# Swapping residues in a nanobody against a DUF1048 protein

Our target is a DUF1048 domain-containing protein from Lactobacillaceae.

Target sequence: MTDIKNSIHNMLADKKRYKQFLKDTQALPVPYAETVNALTKYIWNFAGSGAAMEVLEEVLHIFQESSVENVSVRQIVGEDPVEFAENIMAQYPEQLWLIKYRNRLRQKVAEAEKL

Starting nanobody, numbered sequentially along the chain: QVQLVESGGGVVQPGRSLRLSCAASGSTSSINAMGWYRQAPGKQRELVASISSVGGPTNYADSVKGRFTISRDNSKNTMYLQMNSLKPEDTAVYYCYAFRMEPGDDSPGELYDYWGQGTQVTVSS

This is the structural model for those sequences.
């Protein structure tokens, strides 16, 4: 009989979500897994803690489907993996601080011009 | 590193209320989620309530839904558990818990767990 106290039900929902993401990433063939790891590190810099998970899950989904269809990493990300990542992040404006970073830069330069 | 210190436990009669506090210190901006666990004598530690650090959902064990409320005051780096309508079944040591994720480049990311020392709650007539 399964011990219910040792089930994933006793784990915080955010921890379960992240553990599943890591497990699924590791199950990808190596070139895809390494690319998802690099994208995760990049994207993590733009989201507040916890908010990045929707973006990261979308990235994982793309690579899962593409690996099954034998679409190469280069075909997925194109010439610029930064552009790839940012195009996905743009679809989740409520979870990302990208617009805030852009506006902060515009504001800071405008302020500096007045000195 | 994160340090967690619980307070607010005690002995109360059934039907009364207590509020537990968990003060967090250290690298608290990196915490992804926090929660309360409890352990009754002779039982395994169980999750009671959890809260995301960035306004994600709160979650509750079925046995406490409608009676307990988890909240967080980020200006004080403090998490609370408001426990209303306490029952003898709620008697346990209550532990503050925090969870942190760290992404990796060359390998999968890592998970870090942090625990407080616990505070005793006793509900008896």
């Amino acid at each position: 009989m399964t011990d219910i106290k040792n089930s994933i039900h006793n784990m915080l929902a955010d921890k379960k979500r992240y553990k599943q993401f890591l497990k699924d990433t590791q199950a990808l063939p190596v070139p895809y897994a390494e690319t998802v790891n690099a994208l995760t590190k990049y994207i993590w810099n733009f989201a507040g803690s916890g908010a990045a998970m929707e973006v990261l899950e979308e990235v994982l989904h793309i690579f899962q489907e593409s690996s099954v269809e034998n679409v190469s990493v280069r075909q997925i990300v194109g010439e610029d993996p930064v552009e790839f990542a940012e195009n996905i992040m743009a679809q989740y404006p409520e979870q990302l601080w990208l617009i805030k970073y852009r506006n902060r830069l515009r504001q800071k330069v405008a302020e500096a011009e007045k000195l | 590193q994160v340090q967690l210190v619980e307070s607010g436990g005690g002995v109360v009669q059934p039907g009364r209320s207590l509020r537990l506090s968990c003060a967090a210190s250290g690298s608290t901006s990196s915490i992804n989620a926090m929660g309360w666990y409890r352990q009754a004598p002779g039982k395994q530690r169980e999750l009671v309530a959890s809260i995301s650090s960035v306004g994600g959902p709160t979650n509750y064990a079925d046995s406490v839904k409608g009676r307990f409320t988890i909240s967080r005051d980020n200006s004080k780096n403090t998490m609370y558990l408001q426990m209303n309508s306490l029952k003898p079944e709620d008697t346990a040591v209550y532990y503050c818990y925090a969870f942190r994720m760290e992404p990796g480049d060359d390998s999968p990311g890592e998970l870090y767990d942090y625990w407080g020392q616990g505070t005793q709650v006793t509900v008896s007539s």

Every structure and binding effect we discuss is a computed prediction, with no measurement behind it.

## Gly104Leu

We begin with Gly104Leu in the nanobody's CDR3, and predicted binding is weaker. The glycine only grazes the target's Asn37 and Lys41, and with leucine the complex cannot be modelled reliably. Perhaps the loop needs glycine's backbone freedom here. The starting design remains our baseline.

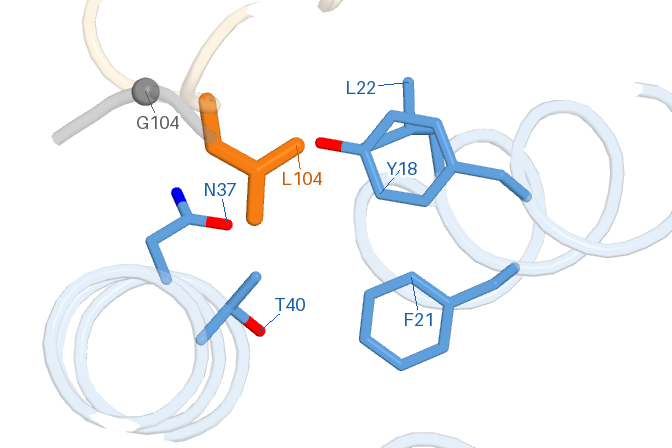
Gly104Leu is shown near target Tyr18, Leu22 and Asn37, with the old side chain gray, the new one orange and target residues blue. Only one of the repeated predictions is pictured each time, with dashes for its possible hydrogen bonds; the text follows the consensus of the predictions, so the two can differ.

## Leu111Val

Leu111Val, also in CDR3, makes predicted binding stronger. Both side chains rest against the target's Lys15, Tyr18 and Lys19, but the nanobody shifts. Its Glu102 gains a backbone hydrogen bond to target Tyr18 and its Pro57 meets target Ile8, while its Ala33 and Tyr37 give up contacts. The shorter side chain may let the loop settle differently. This mutant becomes the baseline.

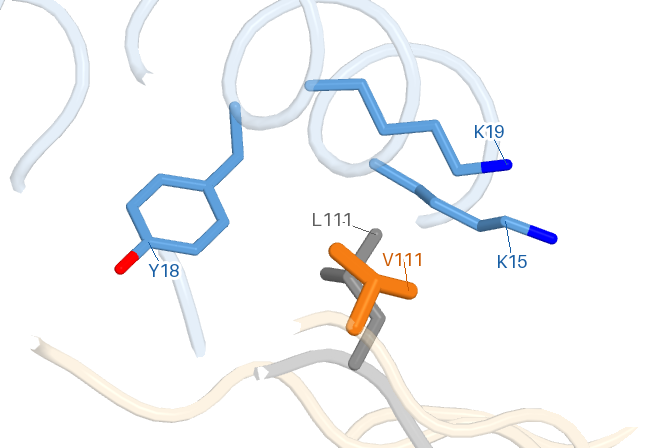
Leu111Val is shown with target Lys15, Tyr18 and Lys19.

## Pro108Phe

With Pro108Phe in CDR3, predicted binding is stronger. Proline leans on the target's Gln26, whereas phenylalanine also covers Thr25, Ala33 and Asn37. The nanobody's Asp105 and Ser107 gain backbone hydrogen bonds to that asparagine, though a little packing is lost elsewhere. The broad ring probably buries helical surface that proline cannot reach. We carry it forward.

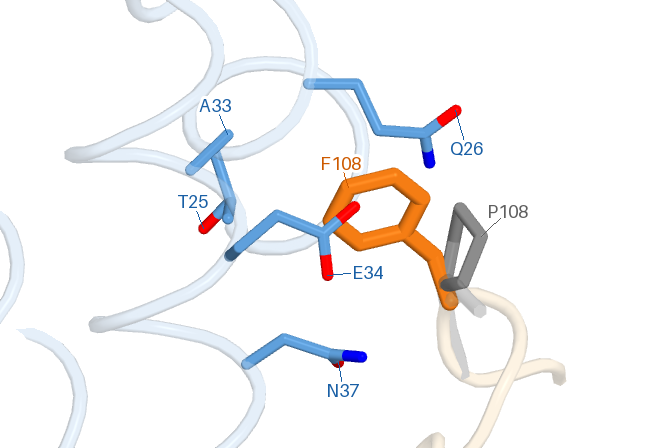
Pro108Phe is shown with target Thr25, Gln26, Ala33 and Asn37.

## Met101Phe, Glu102Asp and Ser107Gly

Next come Met101Phe, Glu102Asp and Ser107Gly together, and predicted binding is much weaker. In the baseline, the methionine nestles among target Asp14, Lys15, Tyr18 and Trp44, while the glutamate and serine make backbone hydrogen bonds to target Tyr18 and Asn37, respectively. The mutant has no dependable binding mode, and we cannot separate these CDR3 swaps. We keep the baseline.

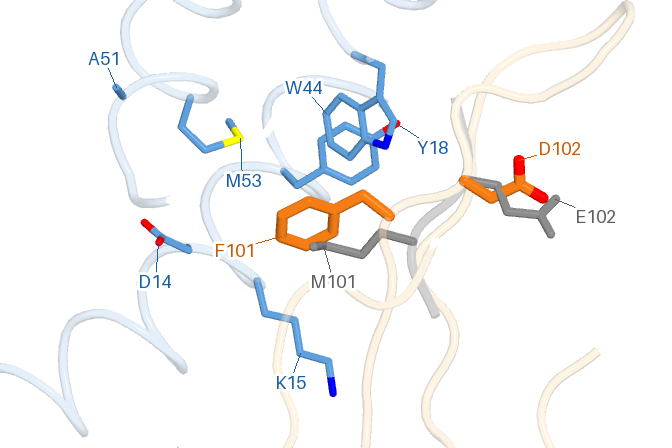
Met101Phe and Glu102Asp are shown with target Asp14, Lys15, Tyr18 and Trp44.

## Tyr97Ser, Phe99Leu and Phe108Tyr

Combining Tyr97Ser, Phe99Leu and Phe108Tyr leaves predicted binding far weaker. The nanobody's Tyr97 normally hydrogen-bonds to target Lys15, its Phe99 lies against target Met11, Leu12 and Lys15, and its Phe108 covers the patch around target Gln26. Removing two rings and making another more polar could disturb any of these, but the mutant's placement is too uncertain to tell. We drop all three.

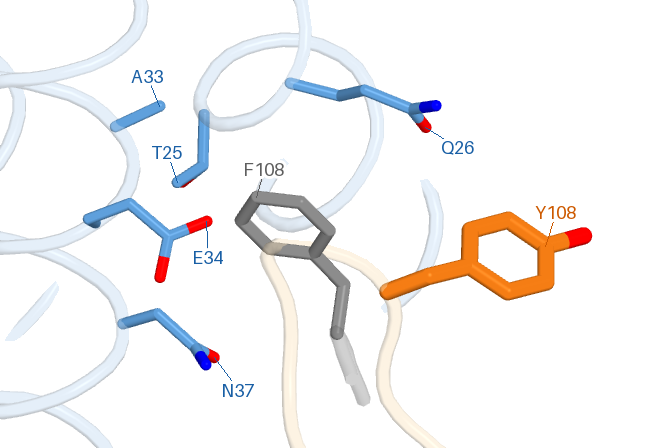
Phe108Tyr is shown with target Thr25, Gln26, Ala33 and Asn37.

## Ala33Leu

Now take Ala33Leu in CDR1: predicted binding is much weaker. The nanobody's alanine sits against target Met11, and leucine yields no trustworthy complex. A methyl group may be all that fits, so alanine stays.

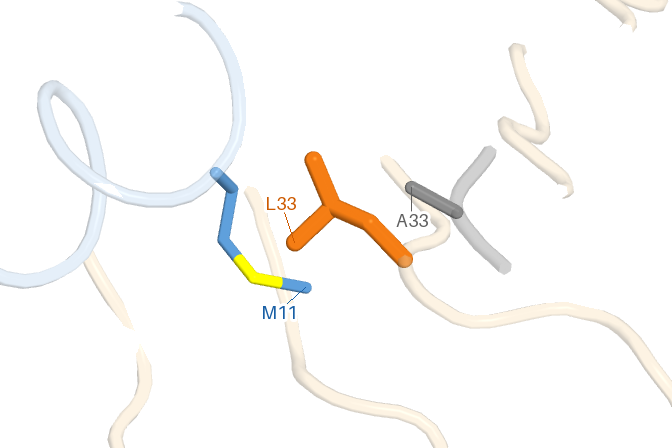
Ala33Leu is shown beside target Met11.

## Gly109Val

Gly109Val in CDR3 gives far weaker predicted binding. Glycine skims the target's Tyr18, Leu22 and Asn37, while the valine mutant cannot be positioned with confidence. A branched side chain could crowd those helices or strain the loop. The baseline stands.

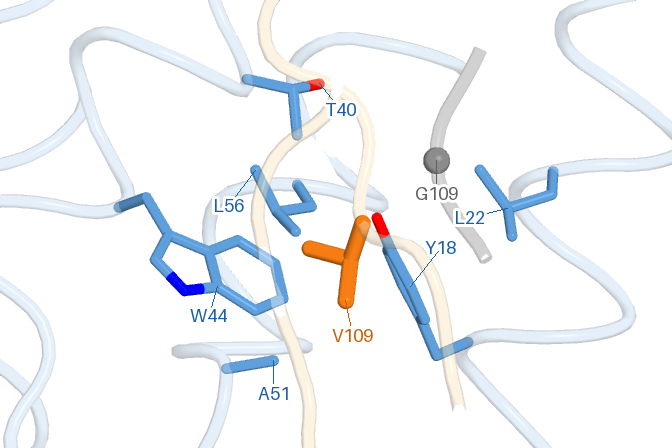
Gly109Val, laid onto the earlier design's pose, is shown near target Tyr18, Leu22 and Trp44.

## Phe99Tyr

For Phe99Tyr, predicted binding is essentially unchanged. The ring still meets target Met11, Leu12 and Lys15, and tyrosine adds a hydrogen bond to the backbone of Met11. Elsewhere, the nanobody's Val54 gains target Ser49 and its Met101 loses target Lys15. A new hydrogen bond need not pay, since a buried polar group must give up water. We keep phenylalanine.

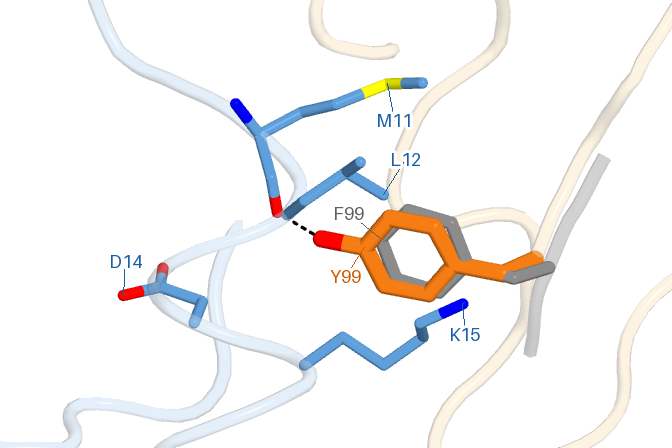
Phe99Tyr is shown with target Met11, Leu12 and Lys15.

## Phe99Trp

With Phe99Trp, predicted binding becomes much weaker. Phenylalanine's fit against target Met11, Leu12 and Lys15 gives way to an unresolved complex. Since tyrosine is tolerated, the wider double ring is probably too bulky. Our baseline is unchanged.

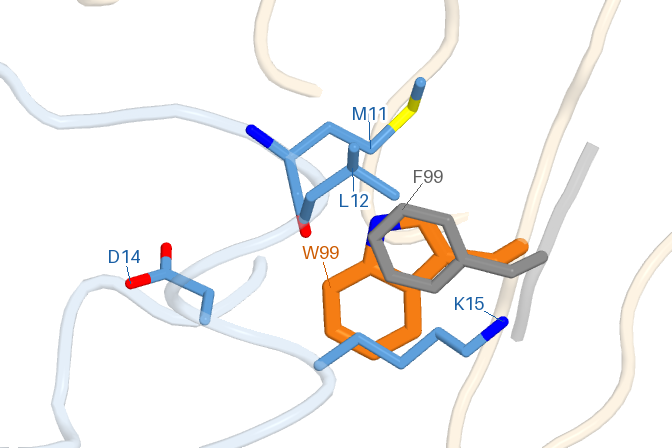
Phe99Trp is shown with target Met11, Leu12 and Lys15.

## Pro103Gly

Pro103Gly in CDR3 makes predicted binding weaker. Proline presses against target Lys41 and Trp44, which glycine merely brushes. The nanobody shifts, and although its Phe108 picks up target Thr40 and Lys41, its Phe99, Met101 and Asp105 each lose an interaction. Proline likely supplies both a compact nonpolar surface and a stiff backbone. We retain it.

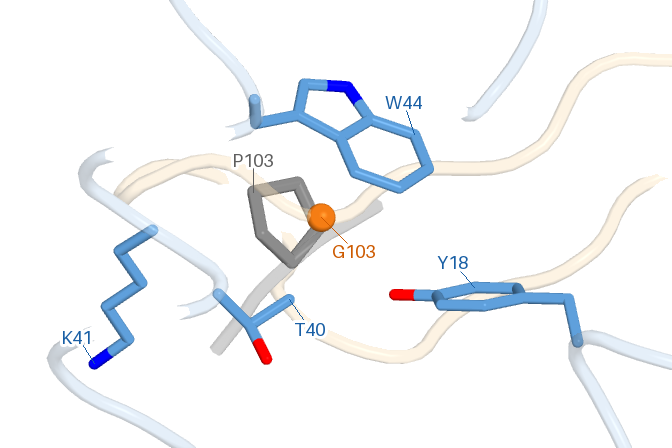
Pro103Gly is shown with target Tyr18, Thr40, Lys41 and Trp44.

## Pro103Arg

At the same position, Pro103Arg leaves predicted binding far weaker. No credible arrangement replaces proline's contact with target Lys41 and Trp44. Arginine also gives up the rigid ring, and it may bring positive charge too near that lysine. The baseline holds.

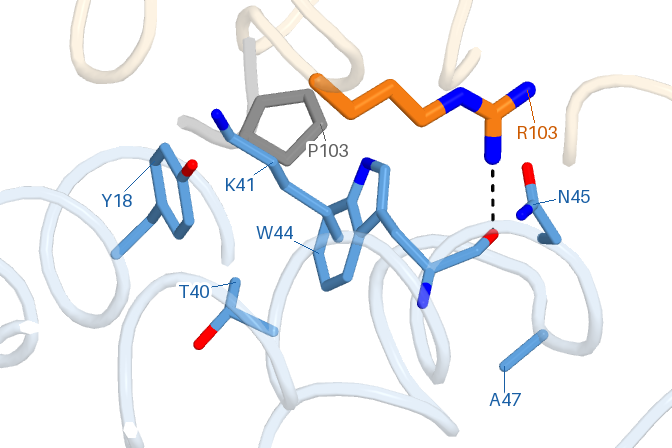
Pro103Arg is shown with target Tyr18, Lys41 and Trp44.

## Phe99Tyr, Glu102Met and Phe108Leu

When Phe99Tyr, Glu102Met and Phe108Leu come together, predicted binding is weaker. The tyrosine bonds to the backbone of target Met11 but loses Leu12, and the methionine preserves the backbone bond to target Tyr18. The leucine reaches target Leu22 and Gln26, leaving Thr25, Ala33 and Asn37 behind, and the nanobody's Asp105 loses its bond to Asn37. Phe99Tyr alone is neutral, so the reduced coverage at 108 is a plausible cause, though it is not isolated. We discard this mutant.

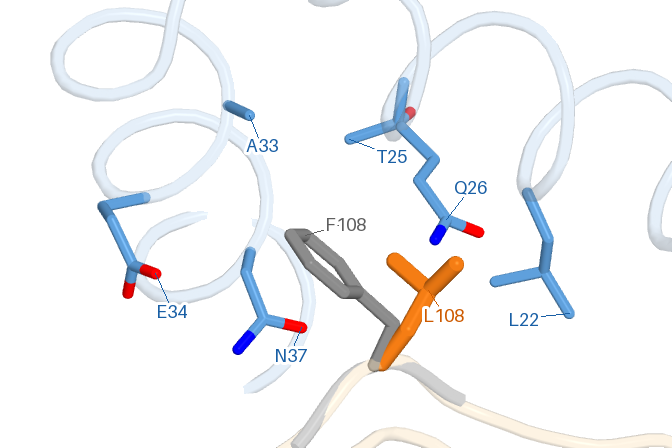
Phe108Leu is shown with target Leu22, Thr25, Gln26, Ala33 and Asn37.

## Phe99Ile

Phe99Ile on its own gives weaker predicted binding. Isoleucine keeps target Met11 and Lys15 but misses Leu12. The nanobody's Met101 also loses target Lys15, while its Asn59 gains target Ile8. Being hydrophobic is apparently not enough here, and a flat ring of moderate size seems to fit best. Phenylalanine remains.

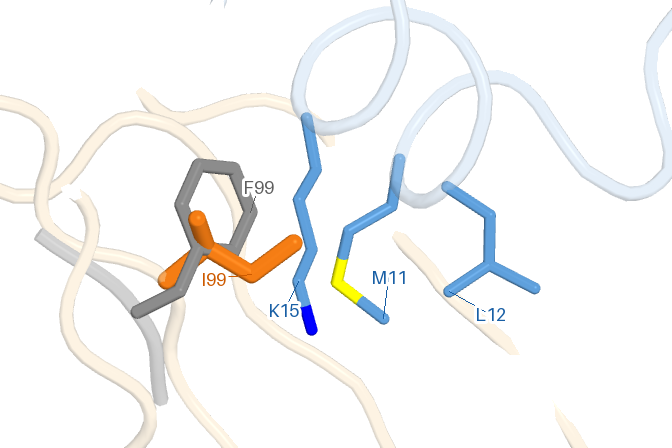
Phe99Ile is shown with target Met11, Leu12 and Lys15.

## Val54Gly

Moving to CDR2, Val54Gly leaves predicted binding about the same. Valine and glycine both make only glancing contact with Ser49 in a target loop, so this side chain seems to contribute little. We stay with the baseline.

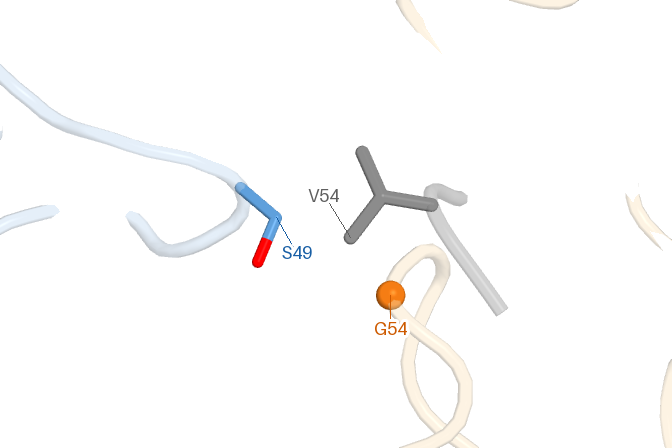
Val54Gly is shown beside target Ser49.

## Gly104Thr

Back in CDR3, Gly104Thr makes predicted binding much weaker. Like glycine, threonine hardly meets target Asn37 and Lys41, and a faint contact with Tyr18 disappears. The nanobody's Asp105 loses its backbone bond to target Asn37, while its Val54 gains target Ser49. These modest changes do not explain so large a drop, but as with leucine, a side chain may hinder the loop's bend. Glycine stays.

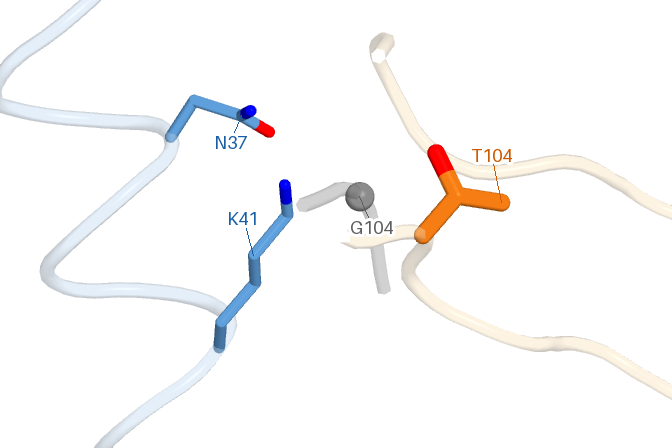
Gly104Thr is shown with target Asn37 and Lys41.

## Ser52Pro, Glu102Asp and Ser107Gly

Put Ser52Pro, Glu102Asp and Ser107Gly together, and predicted binding is stronger. In CDR2, proline lightly touches target Met11, where serine has no lasting contact. Aspartate keeps the backbone bond to target Tyr18, and glycine's backbone bonds to target Lys41 as well as Asn37. The nanobody's Pro103 trades packing against Lys41 for a backbone bond to it, while its Asp105 lets go of Asn37.

No single swap can take the credit. The two CDR3 swaps also appeared alongside Met101Phe, which casts suspicion on that phenylalanine, although Ser52Pro could be compensating here. This mutant becomes the baseline.

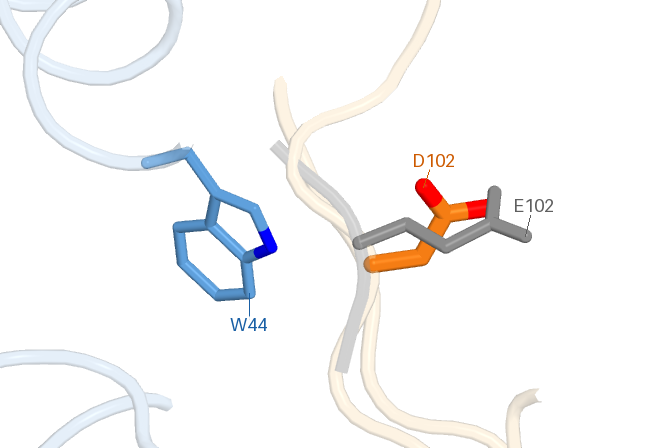
Glu102Asp is shown near target Trp44.

## Pro103Phe

With Pro103Phe, predicted binding is far weaker. The proline bonds through its backbone to target Lys41 and rests on Trp44, whereas phenylalanine gives no convincing complex. Small, charged and aromatic replacements have each lost ground, suggesting that proline's shape is what counts. We keep it.

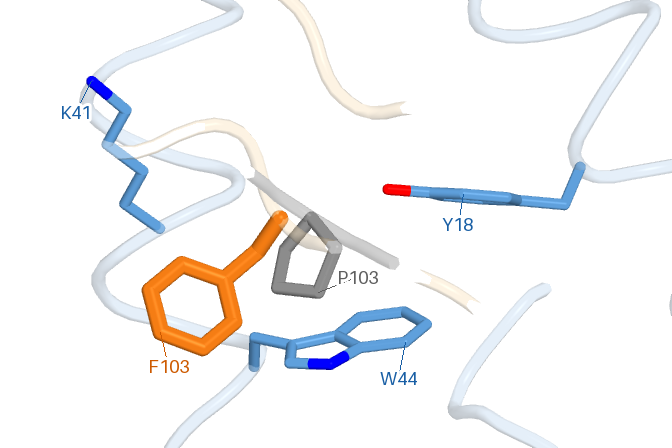
Pro103Phe is shown with target Tyr18, Lys41 and Trp44.

## Gly55Asn, Tyr97Gln and Asp113Trp

The combination of Gly55Asn, Tyr97Gln and Asp113Trp has much weaker predicted binding. The CDR2 glycine has no regular target partner, but in CDR3 the tyrosine hydrogen-bonds to target Lys15 and the aspartate forms a salt bridge with it. Replacing both of these polar partners is a likely cost, though the mutant's structure is too uncertain to confirm that. The baseline remains.

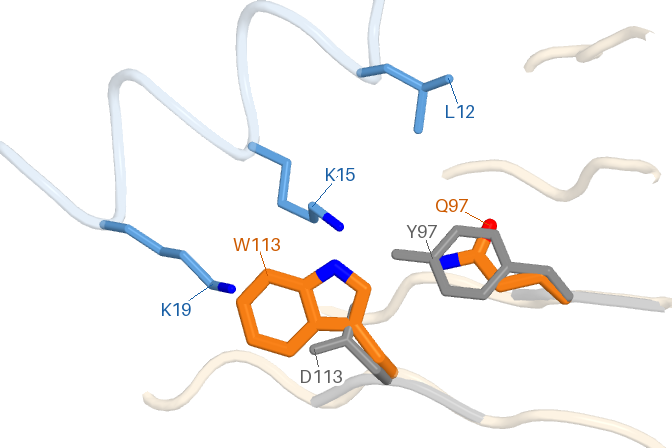
Asp113Trp and Tyr97Gln, laid onto the earlier design's pose, are shown with target Leu12, Lys15 and Lys19.

## Phe99Leu, Phe108Leu and Gly109Asp

Phe99Leu, Phe108Leu and Gly109Asp together leave predicted binding far weaker. They remove the rings lying against target Met11 and Gln26, and put a charge where glycine passes target Tyr18, Leu22 and Asn37. No reliable complex emerges, and any of the three could be responsible. We take none forward.

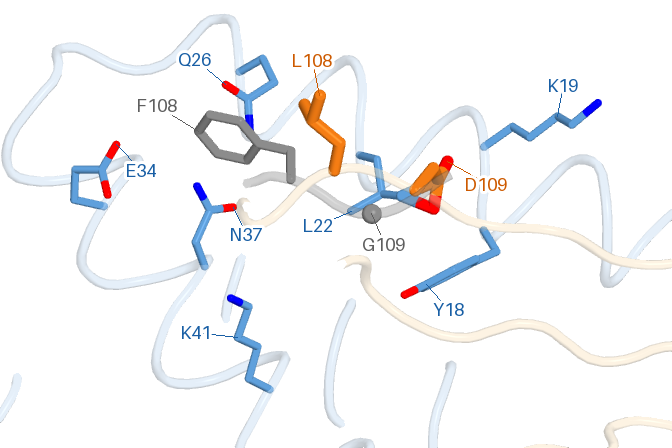
Phe108Leu and Gly109Asp are shown with target Tyr18, Leu22, Gln26 and Asn37.

## What this target wants from a binder

Our best design carries Ser52Pro, Glu102Asp, Ser107Gly, Pro108Phe and Leu111Val. Its predicted binding is much stronger than the starting nanobody's, and its interface is modelled with moderate confidence.

Final sequence: QVQLVESGGGVVQPGRSLRLSCAASGSTSSINAMGWYRQAPGKQRELVASIPSVGGPTNYADSVKGRFTISRDNSKNTMYLQMNSLKPEDTAVYYCYAFRMDPGDDGFGEVYDYWGQGTQVTVSS

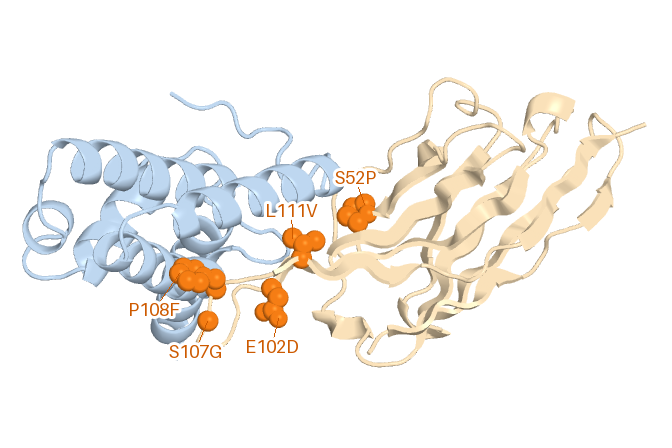
The final complex shows the target in pale blue, the nanobody in pale orange and the changed side chains as orange spheres.

The predictions favor a CDR3 fitted closely to the target's helices. They prefer phenylalanine or tyrosine at nanobody position 99, against target Met11, Leu12 and Lys15, and phenylalanine at 108, across target Thr25, Gln26, Ala33 and Asn37. Compact valine suits 111, beside target Tyr18, and proline suits 103, against target Trp44.

The nanobody's Met101 also meets those two aromatic residues, while its Tyr97 and Asp113 give target Lys15 a hydrogen bond and a counter-charge. All three look worth keeping, although none is tested alone. Backbone bonds from positions 102, 103 and 107 secure target Tyr18, Asn37 and Lys41.

The predictions argue against adding bulk at nanobody Ala33, Gly104 or Gly109, replacing Pro103, or putting tryptophan or isoleucine at 99. A residue that scarcely contacts this target may still need to stay small.